Q: What surface does this 68-residue minibinder cover on its target, a HigA2-like helix-turn-helix domain-containing protein?

The target sequence is MKKKIEYTESCGNVFADLGVDAPDEMLAKSRLALEVLKIIKNRKLTQAQAAKILDTDQSQISILKTGDCLQRFTFDRLLSWLTKLDRDVTLTVRHKPRNHESGLLEVSV

The starting binder is NPPPSSLSAIFPLVLLGLDENGEERLVQVYFTVDDSTSEEEIREFIEEILEKYKADADETQLQRRFVQ

A: The binder's second strand runs along the target's extended N-terminal segment, pairing with the backbone at T8 and S10. Its other strands and a loop cover a helical surface, where the target's nonpolar V14, F15, L18 and L34 lie near its basic R31, K38 and K41. All structures and binding outcomes here are computer predictions, not measurements.

Q: Call the best design so far the parent. Is binding enhanced by the variant with F to H at position 31?

A: No, it is predicted to be greatly diminished. The parent's F31, on the second strand, rests against the target's I5 and Y7. With histidine, the model finds no reliable placement for the binder. A smaller, more polar ring is probably a poor match for those hydrophobic neighbours.

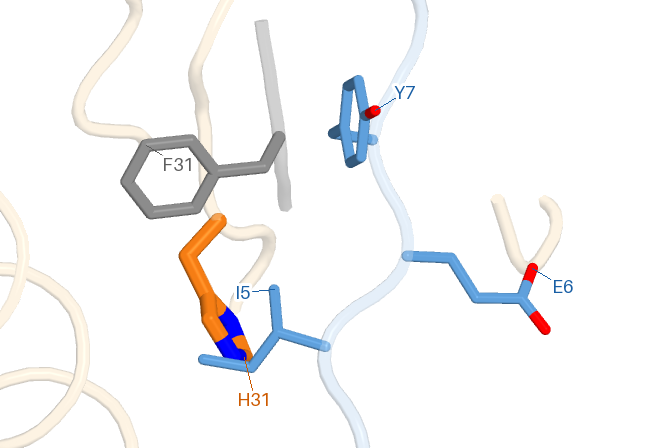
F to H at position 31, laid onto the parent's pose near target I5, E6 and Y7, with the old side chain gray, the new one orange and target residues blue. Here and below, any dashes link polar atoms that lie close in one sampled model; the text follows the consensus of the predictions, so the two can differ.

Q: Which direction does affinity move with Q to T at position 28?

A: Sharply downward, by prediction. Besides pairing with the target's S10, the binder's Q28 hydrogen-bonds to the backbone of G12 and V14 and lies against V14 and L27. The variant has no dependable bound structure. Threonine suits a strand, but is presumably too short to reach that far.

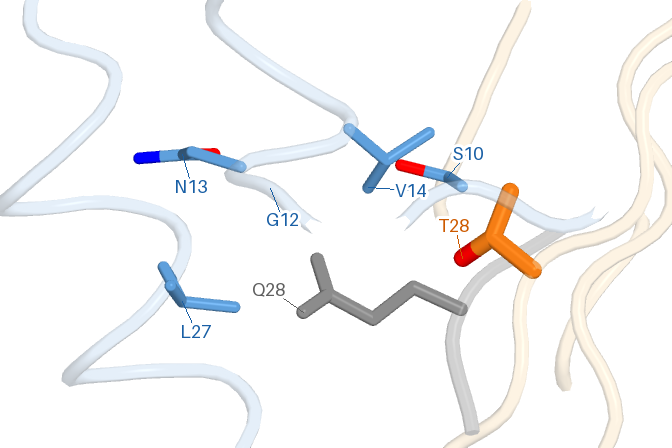
Q to T at position 28, with target S10, G12, N13, V14 and L27.

Q: What happens to the strength of the complex with L to Y at position 16, V to K at 29, E to Y at 40 and R to M at 64?

A: The model weakens it severely and settles on no binding mode. In the parent, L16 meets the target's R31 and L34, V29 meets Y7 and E9, R64 makes a backbone hydrogen bond to D68, and E40 has no lasting partner. A charged lysine may sit badly against Y7, but no substitution can be singled out.

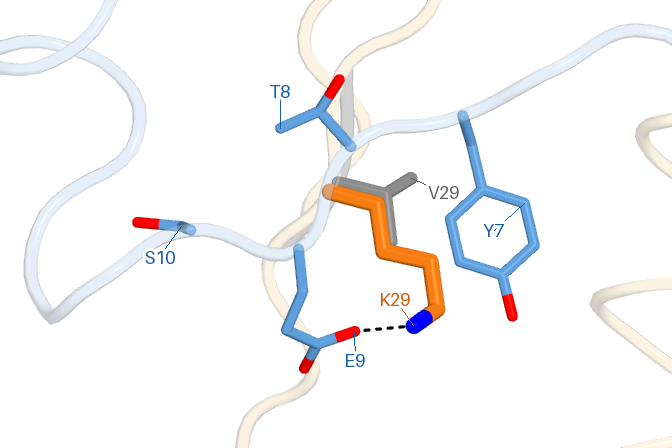
V to K at position 29, with target Y7, T8, E9 and S10.

Q: What's the verdict on R to M at position 25?

A: Neutral, with predicted binding about unchanged. The binder's R25, on the second strand, forms a salt bridge to the target's E9, while methionine makes no consistent contact. That charge pair seems dispensable, perhaps because water competes for it. The parent keeps R25.

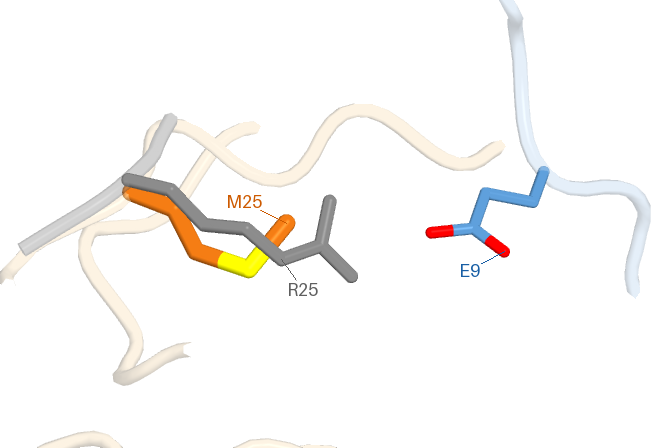
R to M at position 25, with target E9.

Q: If the parent acquires E to L at position 59, which way would binding move?

A: Upward, the model predicts. The loop residue E59 lies against the target's K38 and K41 and forms a salt bridge with K41. Leucine nestles against L37 and K38 instead, while the binder's D58 picks up a bridge to K41. The gain plausibly comes from covering nonpolar surface while the lysine stays paired. Contacts from binder T37 to target I5 and binder Q61 to target A33 drop out, but this variant becomes the parent.

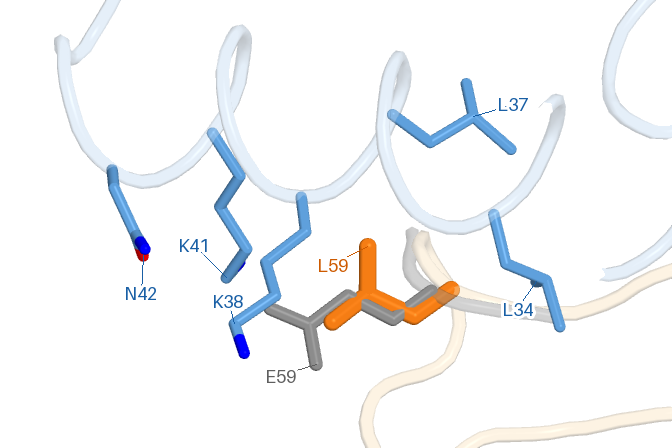
E to L at position 59, with target L34, L37, K38, K41 and N42.

Q: Does F to M at position 31 enhance binding?

A: No, predicted binding is diminished. Methionine keeps the contact with the target's I5 but loses Y7. Elsewhere contacts come and go, including a new backbone pairing of binder T32 with target E6. Taken with the histidine result, this suggests the site favors a ring that is both aromatic and nonpolar.

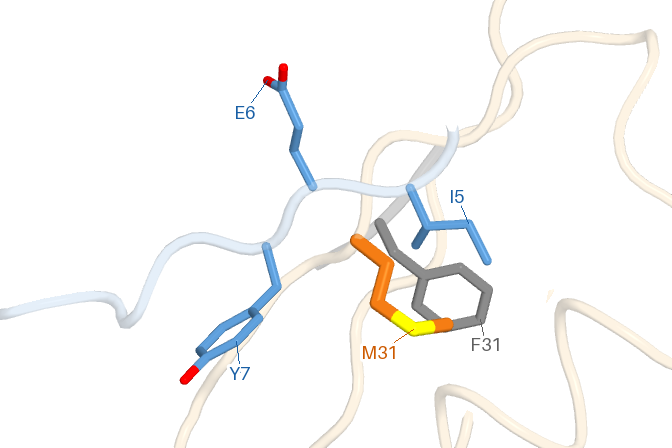
F to M at position 31, with target I5, E6 and Y7.

Q: Where does affinity go with L to E at position 15, R to P at 25, L to M at 26 and F to Y at 45?

A: Far downward in the prediction, with no trustworthy complex. In the parent, L15 grazes the target's L34, R25 pairs with E9, L26 leans on R31, and the helix residue F45 covers I5 and Y7. Proline could disrupt the second strand by removing a backbone hydrogen-bond donor, though the other substitutions may contribute too.

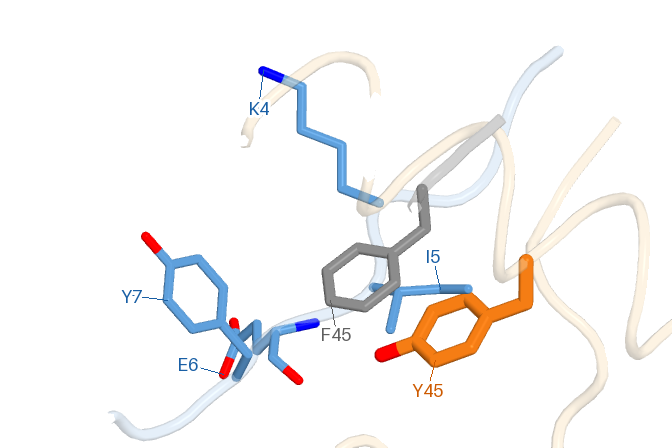
F to Y at position 45, laid onto the parent's pose near target K4, I5, E6 and Y7.

Q: What do I to V at position 10, L to W at 16, E to Y at 44 and F to I at 66 do to the complex?

A: They are predicted to weaken it greatly. The binder's V10 still meets the target's L18, but W16 only skims R31, L34 and K38, where leucine sits firmly on L34. Position 44 loses its salt bridge to K2, position 66 loses V20, and the binder's E24 lets go of R31. Tryptophan may be too bulky here, but its effect isn't isolated.

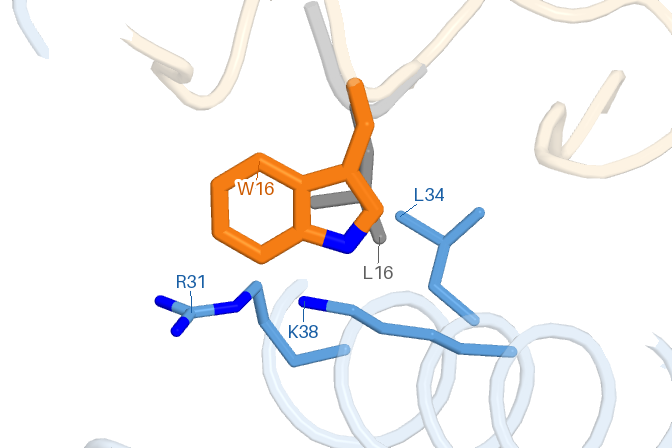
L to W at position 16, with target R31, L34 and K38.

Q: What's the verdict on L to F at position 16, Q to K at 28, T to I at 32 and Q to M at 63?

A: Unfavorable, with weaker computed binding. The binder's F16 spreads across the target's R31, L34 and K38, M63 adds L70, and position 32 stays marginal. However, K28 loses the hydrogen bond to the target's V14 backbone, and E24 again parts from R31. The blame can't be divided, but broader nonpolar contact does not guarantee a better fit.

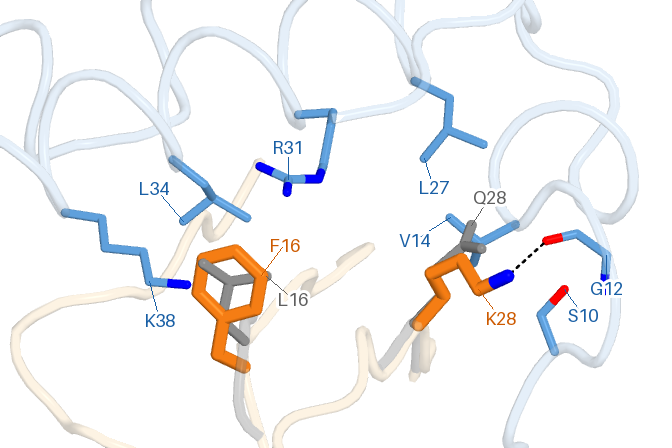
Q to K at position 28 and L to F at 16, with target S10, G12, V14, L27, R31, L34 and K38.

Q: Suppose the parent takes V to I at position 33. Which way would binding move?

A: Probably nowhere; the prediction stays flat. The binder's V33, on the second strand, has no regular partner, and isoleucine just brushes the target's I5. Binder T37 also regains I5, but these additions seem too peripheral to matter. Valine stays.

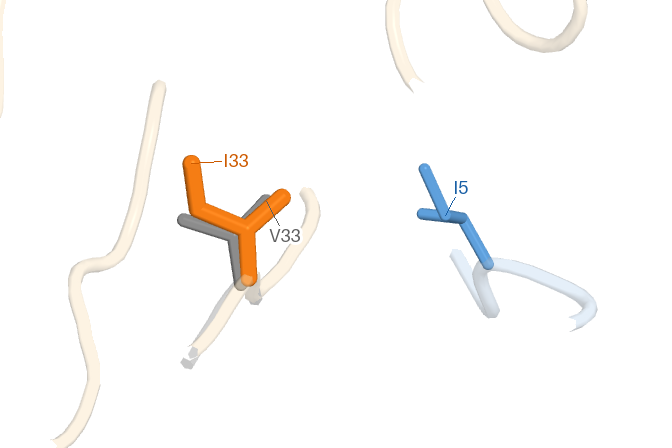
V to I at position 33, with target I5.

Q: Is binding enhanced by E to Q at position 24?

A: No, it is essentially unaltered in the model. The binder's E24 forms salt bridges with the target's R31 and K38, whereas glutamine offers a hydrogen bond to K38. A neutral polar group apparently suffices, so losing the R31 bridge is unlikely by itself to explain the earlier declines. The parent retains E24.

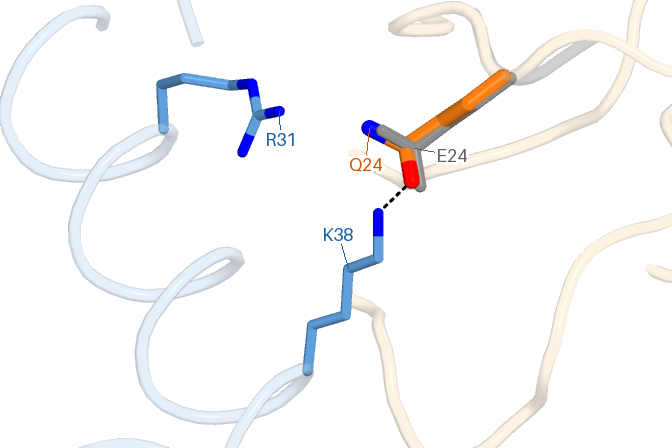
E to Q at position 24, with target R31 and K38.

Q: Which direction does affinity take with L to G at position 16?

A: Downward, as predicted by the model. Without a side chain, this first-strand position hardly reaches the target's L34, and the salt bridges from binder E24 to R31 and binder R25 to E9 disappear. Glycine probably uncovers nonpolar surface and loosens the strand. Leucine's size may be a good fit, although the larger residues appear only alongside other substitutions.

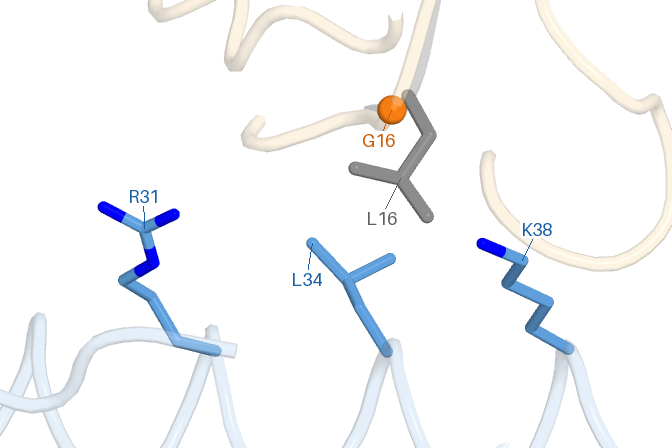
L to G at position 16, with target R31, L34 and K38.

Q: What does T to I at position 60 do to the strength of the complex?

A: It strengthens the modelled complex, and is carried forward. Both residues, on the third strand, make only glancing contact with the target's L34, L37 and K65. The binder's V14 newly meets the target's S30, but the contacts don't clearly explain the gain. Isoleucine may simply suit the nonpolar surroundings better.

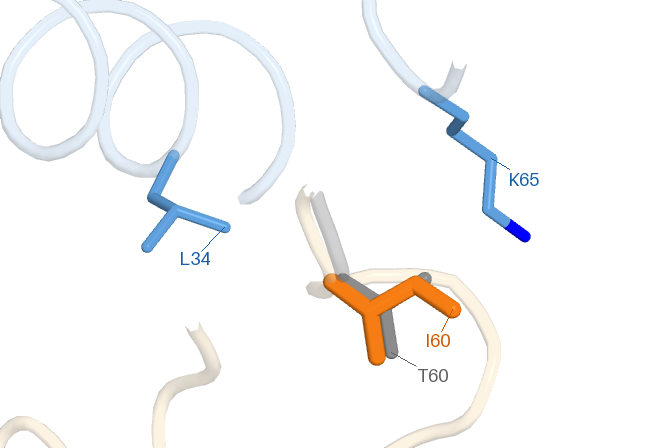
T to I at position 60, with target L34 and K65.

Q: And the verdict on F to L at position 45?

A: Neutral; expected binding is about the same. Leucine covers the target's I5 and Y7 as phenylalanine does, though the binder's K52 loses its hydrogen bond to Y7. Unlike position 31, this helix position seems content with a nonaromatic hydrophobic side chain. The parent keeps F45.

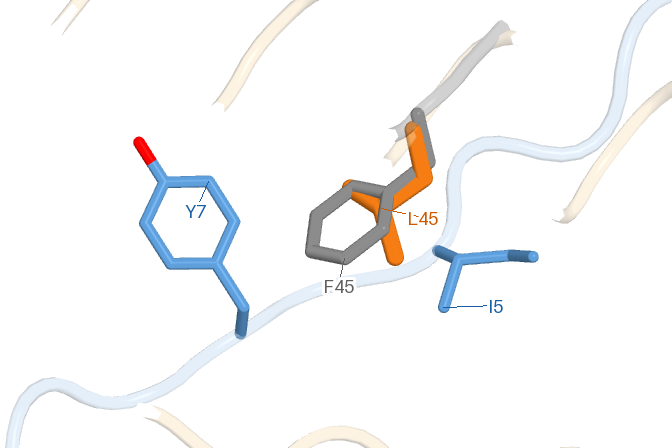
F to L at position 45, with target I5 and Y7.

Q: Where would binding move if the parent acquires F to W at position 31, T to Y at 32, Y to D at 53 and D to M at 58?

A: Steeply downward, most likely, with no credible docked arrangement predicted. Tryptophan could crowd the target's I5 and Y7, beside the lightly engaged binder position 32. Aspartate puts a negative charge where Y53 hydrogen-bonds to the target's acidic E9, and methionine cannot make D58's salt bridges to K41 and K65. Any of these could contribute.

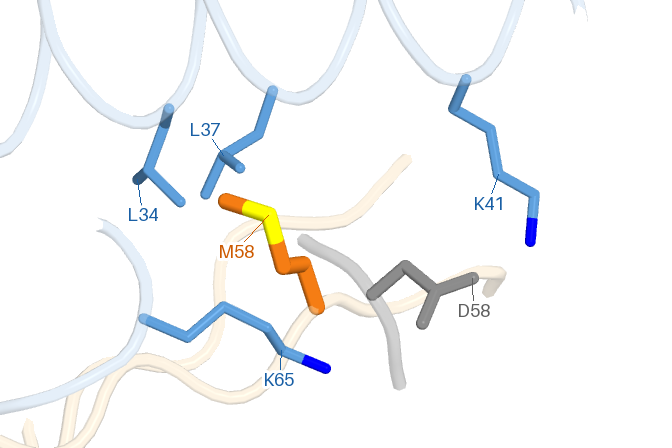
D to M at position 58, laid onto the parent's pose near target L34, L37, K41 and K65.

Q: Is binding enhanced by P to I at position 12, L to M at 15, Y to F at 53 and F to Y at 66?

A: Yes, predicted binding is enhanced, and this variant becomes the parent. Like proline, I12 covers the target's V14, F15 and L18, and it may suit the first strand better. The binder's F53 gives up the hydrogen bond to E9 but lies against both Y7 and E9. M15 still only grazes L34, and Y66 loses V20. Elsewhere, binder V33, F45 and L59 gain target I5, E6 and K41 respectively, while polar links to K3 vanish. The credit belongs to the set.

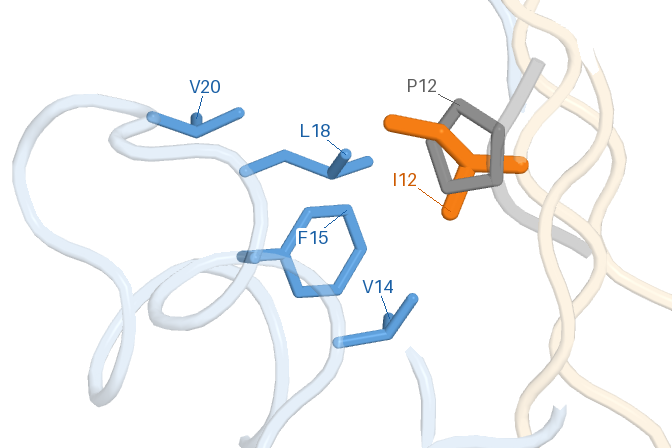
P to I at position 12, with target V14, F15, L18 and V20.

Q: Which design comes out best overall?

A: That variant, which carries I12, M15, F53, L59, I60 and Y66. It is predicted to bind far better than the starting design, with a confidently modelled interface.

Its sequence is NPPPSSLSAIFILVMLGLDENGEERLVQVYFTVDDSTSEEEIREFIEEILEKFKADADLIQLQRRYVQ

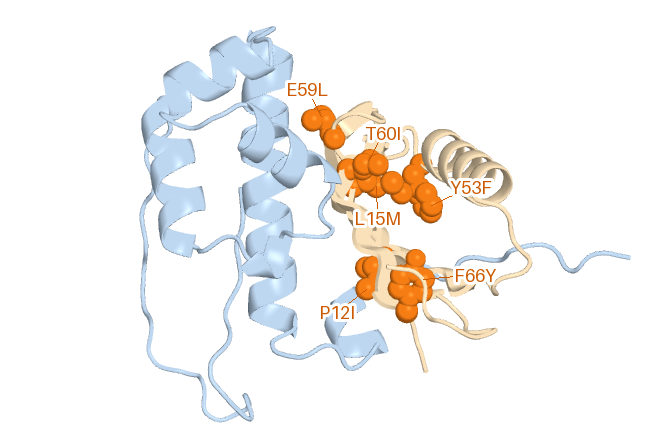
The final complex, with the target pale blue, the binder pale orange and side chains that differ from the start as orange spheres.

Q: What does this target want from a binder?

A: The predictions favor a strand paired with the target's T8 and S10, with a glutamine at binder position 28 reaching the backbone of G12 and V14. Around the target's I5 and Y7, they favor phenylalanine at 31 and a hydrophobic residue at 45. On the helical surface, they favor leucine at 16 against L34, leucine at 59 against L37 and K38, and isoleucine at 60. Nonpolar residues at 12 and 53 fit too, though their benefit is seen only in combination.

The salt bridges from binder positions 24 and 25 each look optional. The substitutions to avoid are histidine or methionine at 31, threonine at 28 and glycine at 16. More tentatively, the predictions also argue against large rings at 16, proline at 25 and an acid facing the target's E9.